The target is an EF hand domain-containing protein from Thermomonosporaceae.

Target sequence: MTVESLLTAFRTIDVQDNGRLDLVGFTLVLDELGLTWSKAETQERFERADINHDGYITLDELQAMLDAL

Starting nanobody, numbered sequentially along the chain: QVQLVESGGGSVQAGGSLRLSCAASGSTQSINSNGWFRQAPGKEREGVAALELDNDQAYYADSVKGRFTVSLDNAKNTVYLQMNSLKPEDTALYYCAAFEPGRNGGSGAKSTVYWGQGTQVTVSA

Modelled complex:
Amino acid sequence: MTVESLLTAFRTIDVQDNGRLDLVGFTLVLDELGLTWSKAETQERFERADINHDGYITLDELQAMLDAL
Amino acid sequence: QVQLVESGGGSVQAGGSLRLSCAASGSTQSINSNGWFRQAPGKEREGVAALELDNDQAYYADSVKGRFTVSLDNAKNTVYLQMNSLKPEDTALYYCAAFEPGRNGGSGAKSTVYWGQGTQVTVSA
Repeated sequence: MTVESLLTAFRTIDVQDNGRLDLVGFTLVLDELGLTWSKAETQERFERADINHDGYITLDELQAMLDAL
Repeated sequence: QVQLVESGGGSVQAGGSLRLSCAASGSTQSINSNGWFRQAPGKEREGVAALELDNDQAYYADSVKGRFTVSLDNAKNTVYLQMNSLKPEDTALYYCAAFEPGRNGGSGAKSTVYWGQGTQVTVSA
């Protein structure tokens, strides 16, 4: 996937333009990017990326997670 | 083009149940997922549930897990949100959304989101 595809999906889902996604938004972005993870893996990766444990991940956190794949 | 119409909102006392409906019309074949969002006064809009249409996987916000269930009736092109054990903090304007992946036969695809008008849910203590 490309950086442009990630930005496009993120902006589409981040409708409030807050620069962050909750778990629901995260799963929708993954779906738009064509990533097919199990429910358990999706939730675990979200929790790992949520560094401050506030229930949200930023675009930077999402990009860092996807770059590590 | 896709149009979404929510219905089923209303007022209920705590502990009650409501079922929201999101009827889709138009060119719905390219929709790959649906979502329910809500926004309470003075708060950001938050995701409540997501449903991936090709594998029926559902995801929920922690605040609603075990109480809310999202489902699809393909024959009616309608997504439902069953809300049980409602709490005053569930009071919000609820929106459904449909997501169309951008496919132009290559990279650089644009995603499209379609929104309903919102339906109010009010839960009294």

All structures and binding outcomes here were computed, and none was measured in an experiment.

## Candidate 1: position 58

A58T, in the binder's CDR2, was predicted to improve binding. The starting nanobody had no reliable placement on the target, whereas this candidate docked with the backbone of its Thr58 hydrogen-bonded to target Lys39. A backbone bond does not explain why threonine helped, though its branched side chain may have steadied the local conformation. This became the template.

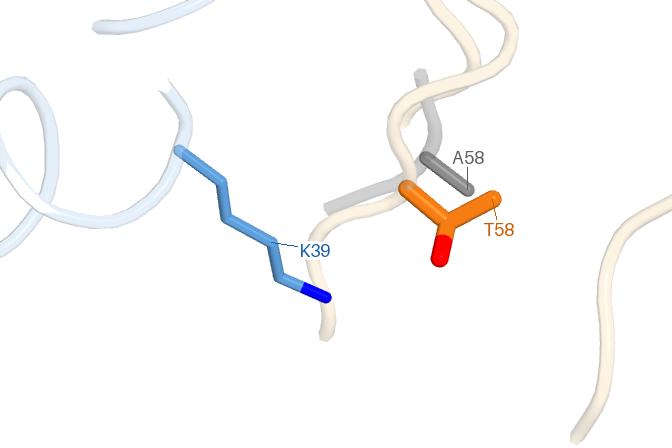
A58T beside target Lys39, with the old side chain gray, the new one orange and target residues blue. In every panel, a dashed line is a polar contact in that particular model; the text follows the consensus of the predictions, so the two can differ.

## Candidate 2: positions 32, 102 and 105

N32K/G102P/G105A, spanning CDR1 and CDR3, weakened the modelled interaction. In the template, binder Asn32 hydrogen-bonded to the backbone of target Asp31, Gly102 grazed target Glu32, and Gly105 made a backbone hydrogen bond to target Ser5. The candidate had no dependable pose. Replacing the glycines may have restricted CDR3, but no single swap could be blamed.

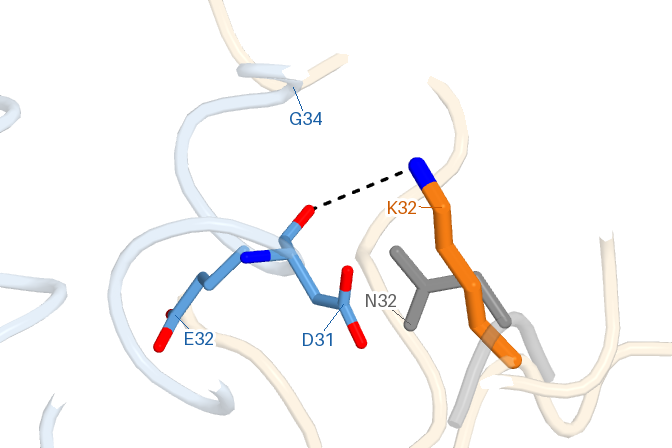
N32K with target Asp31, Glu32 and Gly34.

## Candidate 3: position 110

K110I, in CDR3, left predicted binding about the same. Binder Lys110 had only brushed target Thr8, and isoleucine found no lasting contact. The bond from binder Gly105 to target Ser5 also disappeared, suggesting that neither it nor the lysine's charge mattered much. The template was retained.

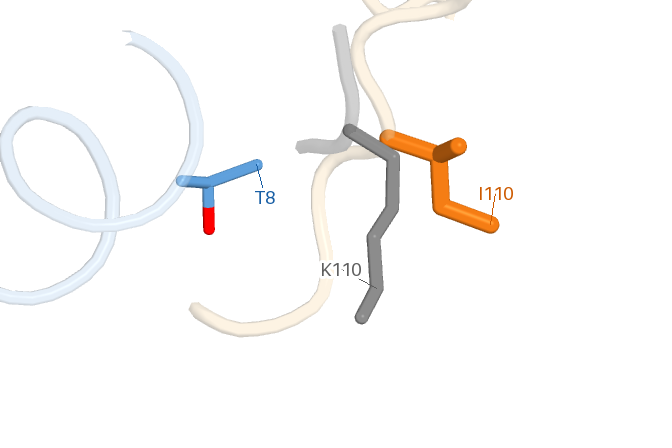
K110I near target Thr8.

## Candidate 4: position 102

The calculation was indifferent to G102S in CDR3. Serine skimmed target Glu32 just as glycine had, and binder Gly105 again let go of target Ser5. A small polar side chain seemed tolerable here but added nothing, so it was not kept.

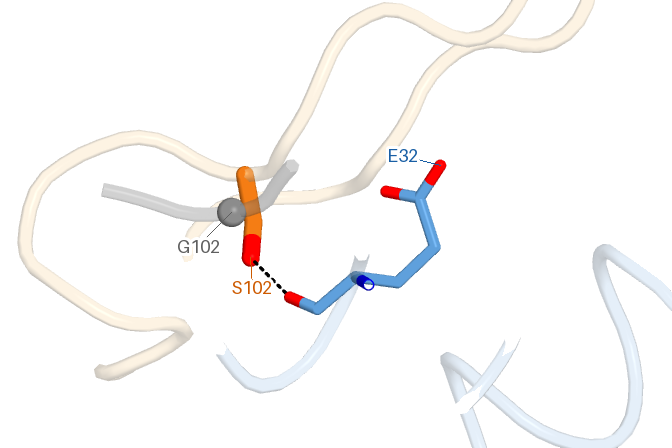
G102S near target Glu32.

## Candidate 5: position 110

K110F made no appreciable difference to the modelled interaction. The binder's new ring rested against target Thr8, which lysine had hardly reached, while the Gly105 bond to target Ser5 was lost. With lysine, isoleucine and phenylalanine faring alike, this position appeared peripheral, and the template stood.

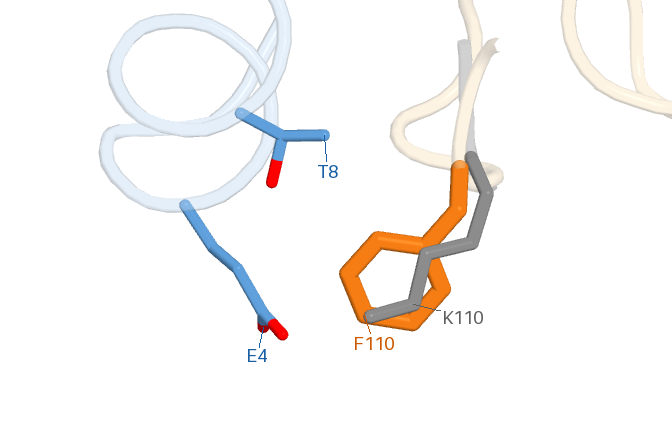
K110F with target Glu4 and Thr8.

## Candidate 6: position 106

With G106Y in CDR3, predicted binding was essentially unchanged. Binder Gly106 had been at the edge of target Ser5; tyrosine found no steady partner, and neighboring Gly105 lost its bond to that serine. The added bulk offered the interface nothing and was not carried forward.

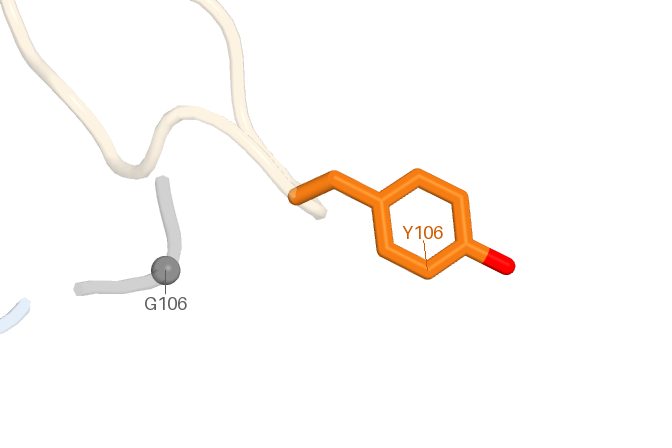
G106Y, with the old binder laid onto the new pose and no target residue close enough to draw.

## Candidate 7: positions 59, 101 and 107

Y59D/P101L/S107T was strongly disfavored by the calculation. Binder Tyr59, in CDR2, had lain against target Thr27, Lys39 and Thr42, while CDR3's Pro101 and Ser107 made only glancing contact with target Glu32 and Glu4, respectively. The candidate could not be placed reliably. Trading a broad ring for a short acid was a plausible cause, although the swaps were not separated here.

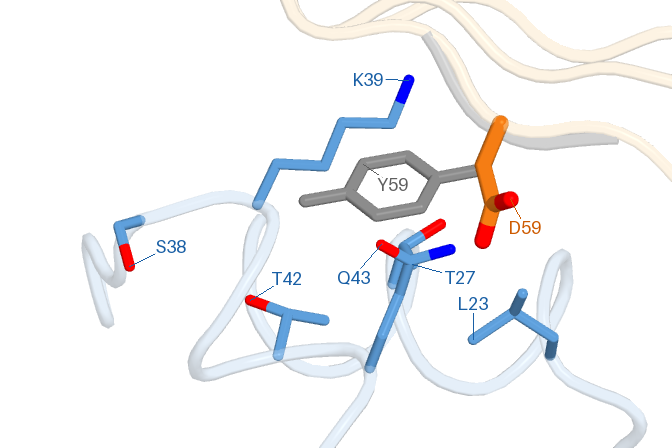
Y59D, with the variant laid onto the earlier pose, among target Leu23, Thr27, Ser38, Lys39, Thr42 and Gln43.

## Candidate 8: position 32

N32Y, in CDR1, was neutral in the calculation. Tyrosine leaned against target Asp31 in place of asparagine's hydrogen bond to that residue's backbone. Binder Gln57 lost its bond to the backbone of target Trp37, and binder Ser111 its packing against target Thr12. The ring's contact may have offset these losses, but the template stayed.

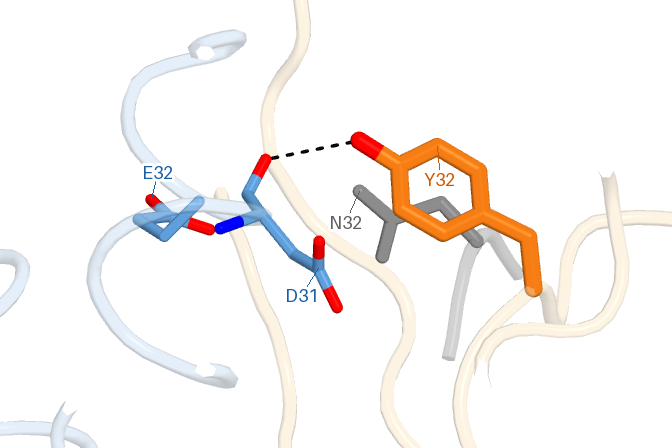
N32Y with target Asp31 and Glu32.

## Candidate 9: position 59

Y59N was predicted to impair binding and was set aside. Without the binder's tyrosine across target Thr27, Lys39 and Thr42, no convincing pose remained. This single swap showed that even an uncharged replacement was costly, probably because asparagine could not cover the threonine methyl groups and lysine's hydrocarbon stem as the ring did.

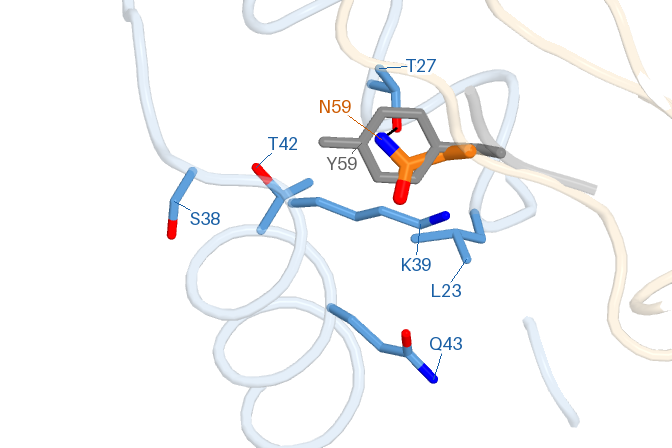
Y59N among target Leu23, Thr27, Ser38, Lys39, Thr42 and Gln43.

## Candidate 10: position 52

E52R, in CDR2, made the modelled interaction much stronger. Binder Glu52 had pressed its negative charge close to target Asp31. Arginine kept the packing, removed that repulsion and hydrogen-bonded to the backbone of target Leu35, which together probably explained the gain.

The interface also shifted. Binder Ser33 gained a backbone bond to target Asp31, Phe99 settled against that same residue, and framework Phe37 met target Val24. Binder Asn32 and Gly105 lost their earlier hydrogen bonds, and Ala50 left target Leu28. A58T/E52R became the template.

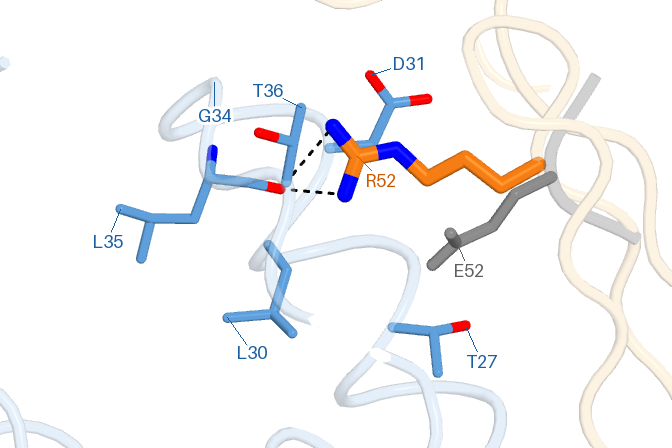
E52R with target Thr27, Leu30, Asp31, Gly34, Leu35 and Thr36.

## Candidate 11: position 111

S111K, in CDR3, was predicted to impair binding severely. Binder Ser111 had sat lightly against target Thr8, Ala9, Thr12 and Glu32, and with lysine the model found no trustworthy pose. Despite the nearby acid, the longer chain may not have fitted in this template, which was retained.

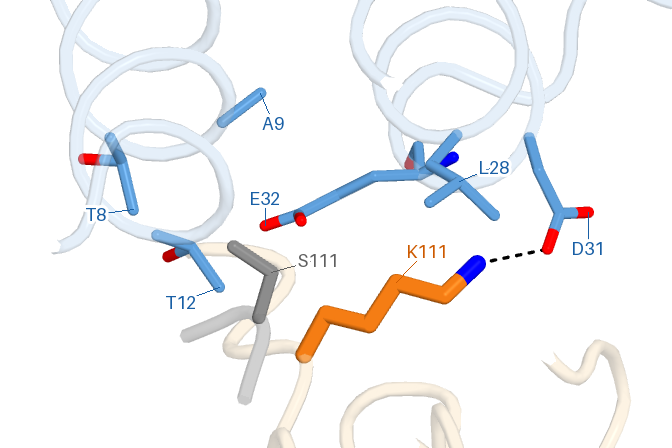
S111K with target Thr8, Ala9, Thr12, Leu28, Asp31 and Glu32.

## Candidate 12: position 101

The calculation heavily disfavored P101H in CDR3. Histidine packed against target Glu32, where proline had only grazed Asp31 and Glu32, and binder Ala50 returned to target Leu28. However, binder Ser33 and Phe99 lost their hold on target Asp31, and Phe37 left target Val24. Proline had probably helped by shaping the loop, and it was kept.

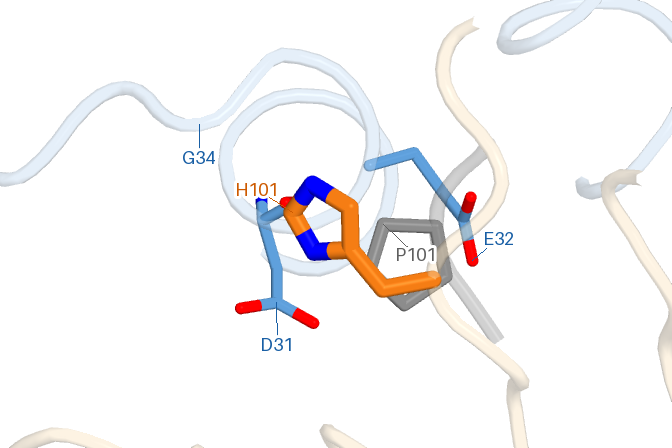
P101H with target Asp31, Glu32 and Gly34.

## Candidate 13: positions 30, 111 and 112

The modelled interaction got weaker with S30G/S111K/T112P. Binder position 30, in CDR1, had no lasting contact either way. In CDR3, Lys111 merely brushed target Glu32, and Pro112 lost threonine's light touch on target Thr12. Binder Ala50 regained target Leu28, but Ser33 lost its backbone bond to target Asp31, and Phe99 left target Asp31 and Glu32. These losses may have driven the decline, and the swaps were dropped.

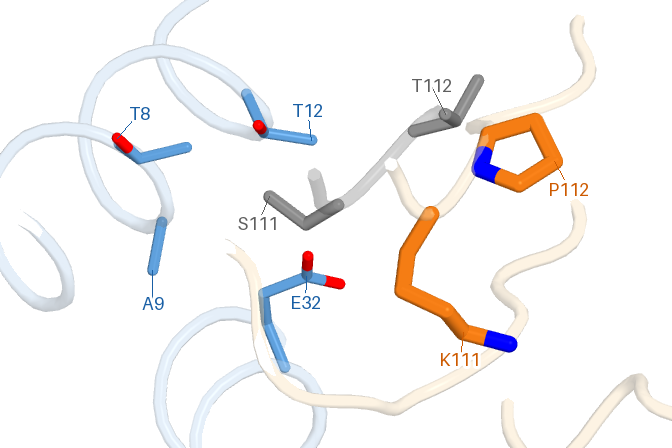
S111K/T112P with target Thr8, Ala9, Thr12 and Glu32.

## Candidate 14: positions 104, 111 and 113

N104D/S111K/V113L, all in CDR3, was predicted to improve binding greatly and became the template. Binder Lys111 now lay along target Ala9, Thr12 and Glu32, forming a salt bridge with the glutamate. Leu113 met target Leu28, whereas valine had contacted Thr12 and Ile13. Position 104 had no steady partner before or after.

Binder Arg103 exchanged a bond to the backbone of target Glu32 for packing against Glu32 and Gly34, while binder Phe99 left target Leu28 and Lys110 left target Thr8. Since S111K alone had been strongly disfavored, one or both companion swaps probably reseated the loop to accommodate lysine. The credit belonged to the combination.

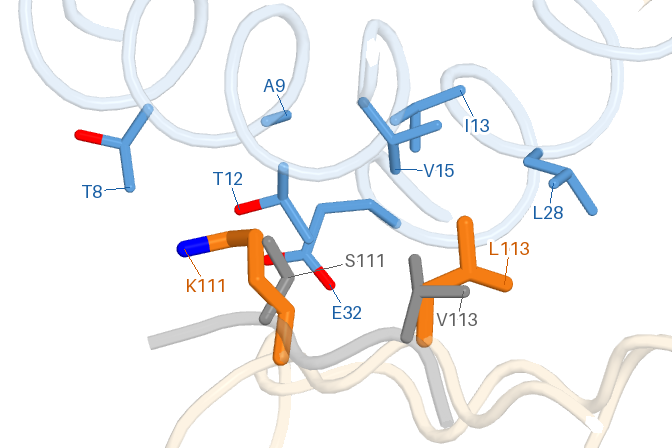
S111K/V113L with target Thr8, Ala9, Thr12, Ile13, Val15, Leu28 and Glu32.

## Candidate 15: positions 52, 103 and 111

R52K/R103K/K111Y weakened the modelled interaction sharply. Binder Lys52 formed a salt bridge with target Asp31 and bonded to the backbone of target Thr27 instead of Leu35. Binder Arg103 had held Asp31 through a salt bridge and a bond to its backbone, but lysine made no stable contact. Tyr111 touched target Glu32 without the charge pairing.

Binder Tyr59 gained target Gln43, but Ser33 lost its backbone bond to target Asp31 and Leu113 left target Leu28. Lysine may have been unable to reproduce arginine's broad hydrogen bonding, though the swaps were confounded. None was kept.

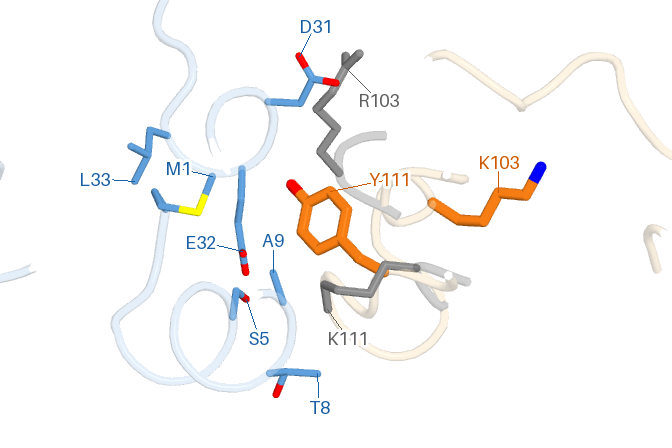
K111Y/R103K with target Met1, Ser5, Thr8, Ala9, Asp31, Glu32 and Leu33.

## Candidate 16: position 57

Q57D, in CDR2, was predicted to impair binding substantially. Aspartate preserved glutamine's packing against target Lys39 and added a bond to its backbone. Binder Arg52 gained a salt bridge with target Asp31, Asp54 moved away from that acid, and Phe37 reached target Leu28. Yet binder Ser33 and Arg103 lost their backbone-mediated bonds with Asp31. Those losses may have outweighed the gains, although the contacts did not clearly explain so large a decline. The template was retained.

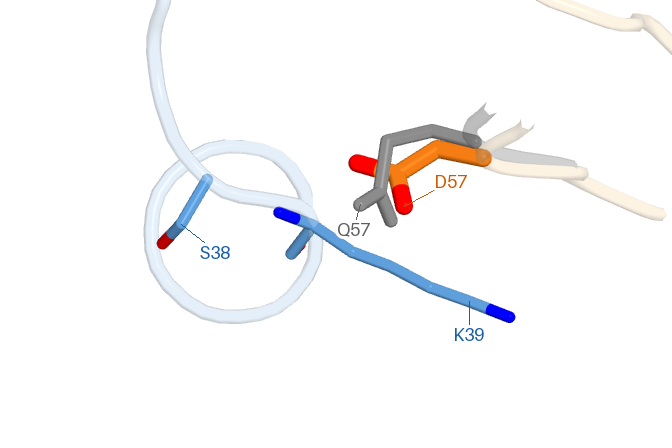
Q57D with target Ser38 and Lys39.

## The resulting design

Candidate 14 was the best overall, carrying E52R/A58T/N104D/S111K/V113L. It had a confidently modelled interface and was predicted to bind far better than the starting nanobody.

Final sequence: QVQLVESGGGSVQAGGSLRLSCAASGSTQSINSNGWFRQAPGKEREGVAALRLDNDQTYYADSVKGRFTVSLDNAKNTVYLQMNSLKPEDTALYYCAAFEPGRDGGSGAKKTLYWGQGTQVTVSA

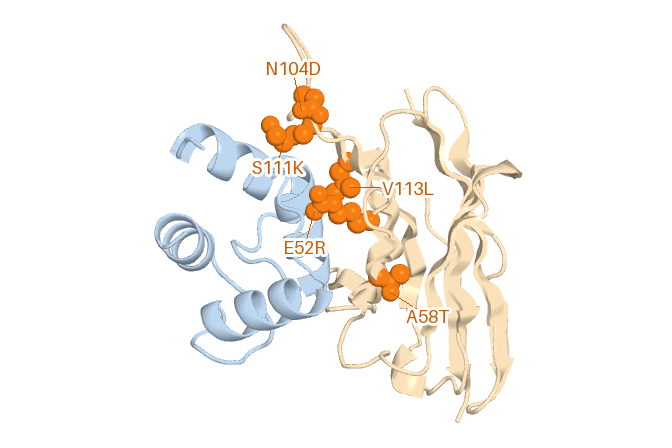
The final complex, with the target pale blue, the binder pale orange and side chains differing from the start as orange spheres.

## What the predictions favor

The predictions favored a binder centered on the target's acidic helix residues Asp31 and Glu32. Around them sat binder Arg52 and Arg103, hydrogen bonds from Asn32, Ser33 and the Gly102 backbone, and the ring of Phe99. Lys111 paired with target Glu32 but was favored only alongside Asp104 and Leu113, the latter covering target Leu28. Every candidate that lost the Ser33 backbone bond to Asp31 was disfavored, even those that gained a salt bridge.

The target's Thr27, Lys39 and Thr42 patch suited a broad aromatic side chain at binder position 59, with Gln57 and Thr58 beside it. The binder's framework also took part, though it was never varied: Phe37 and Trp115 covered target Val24 and Val15, while Gln39, Glu44, Arg45 and Gly47 made polar contacts along the target loop containing Gln16, Asn18, Arg20 and Asp22.

On the binder, the calculations argued against an acid at 52 or 57, a small polar residue at 59, histidine in place of Pro101, and lysine at 111 on its own. Added bulk at 106 or a hydrophobic residue at 110 brought no predicted benefit. Binder Asp54 remained close to the like charge of target Asp31, making a neutral residue there a reasonable but untested next swap.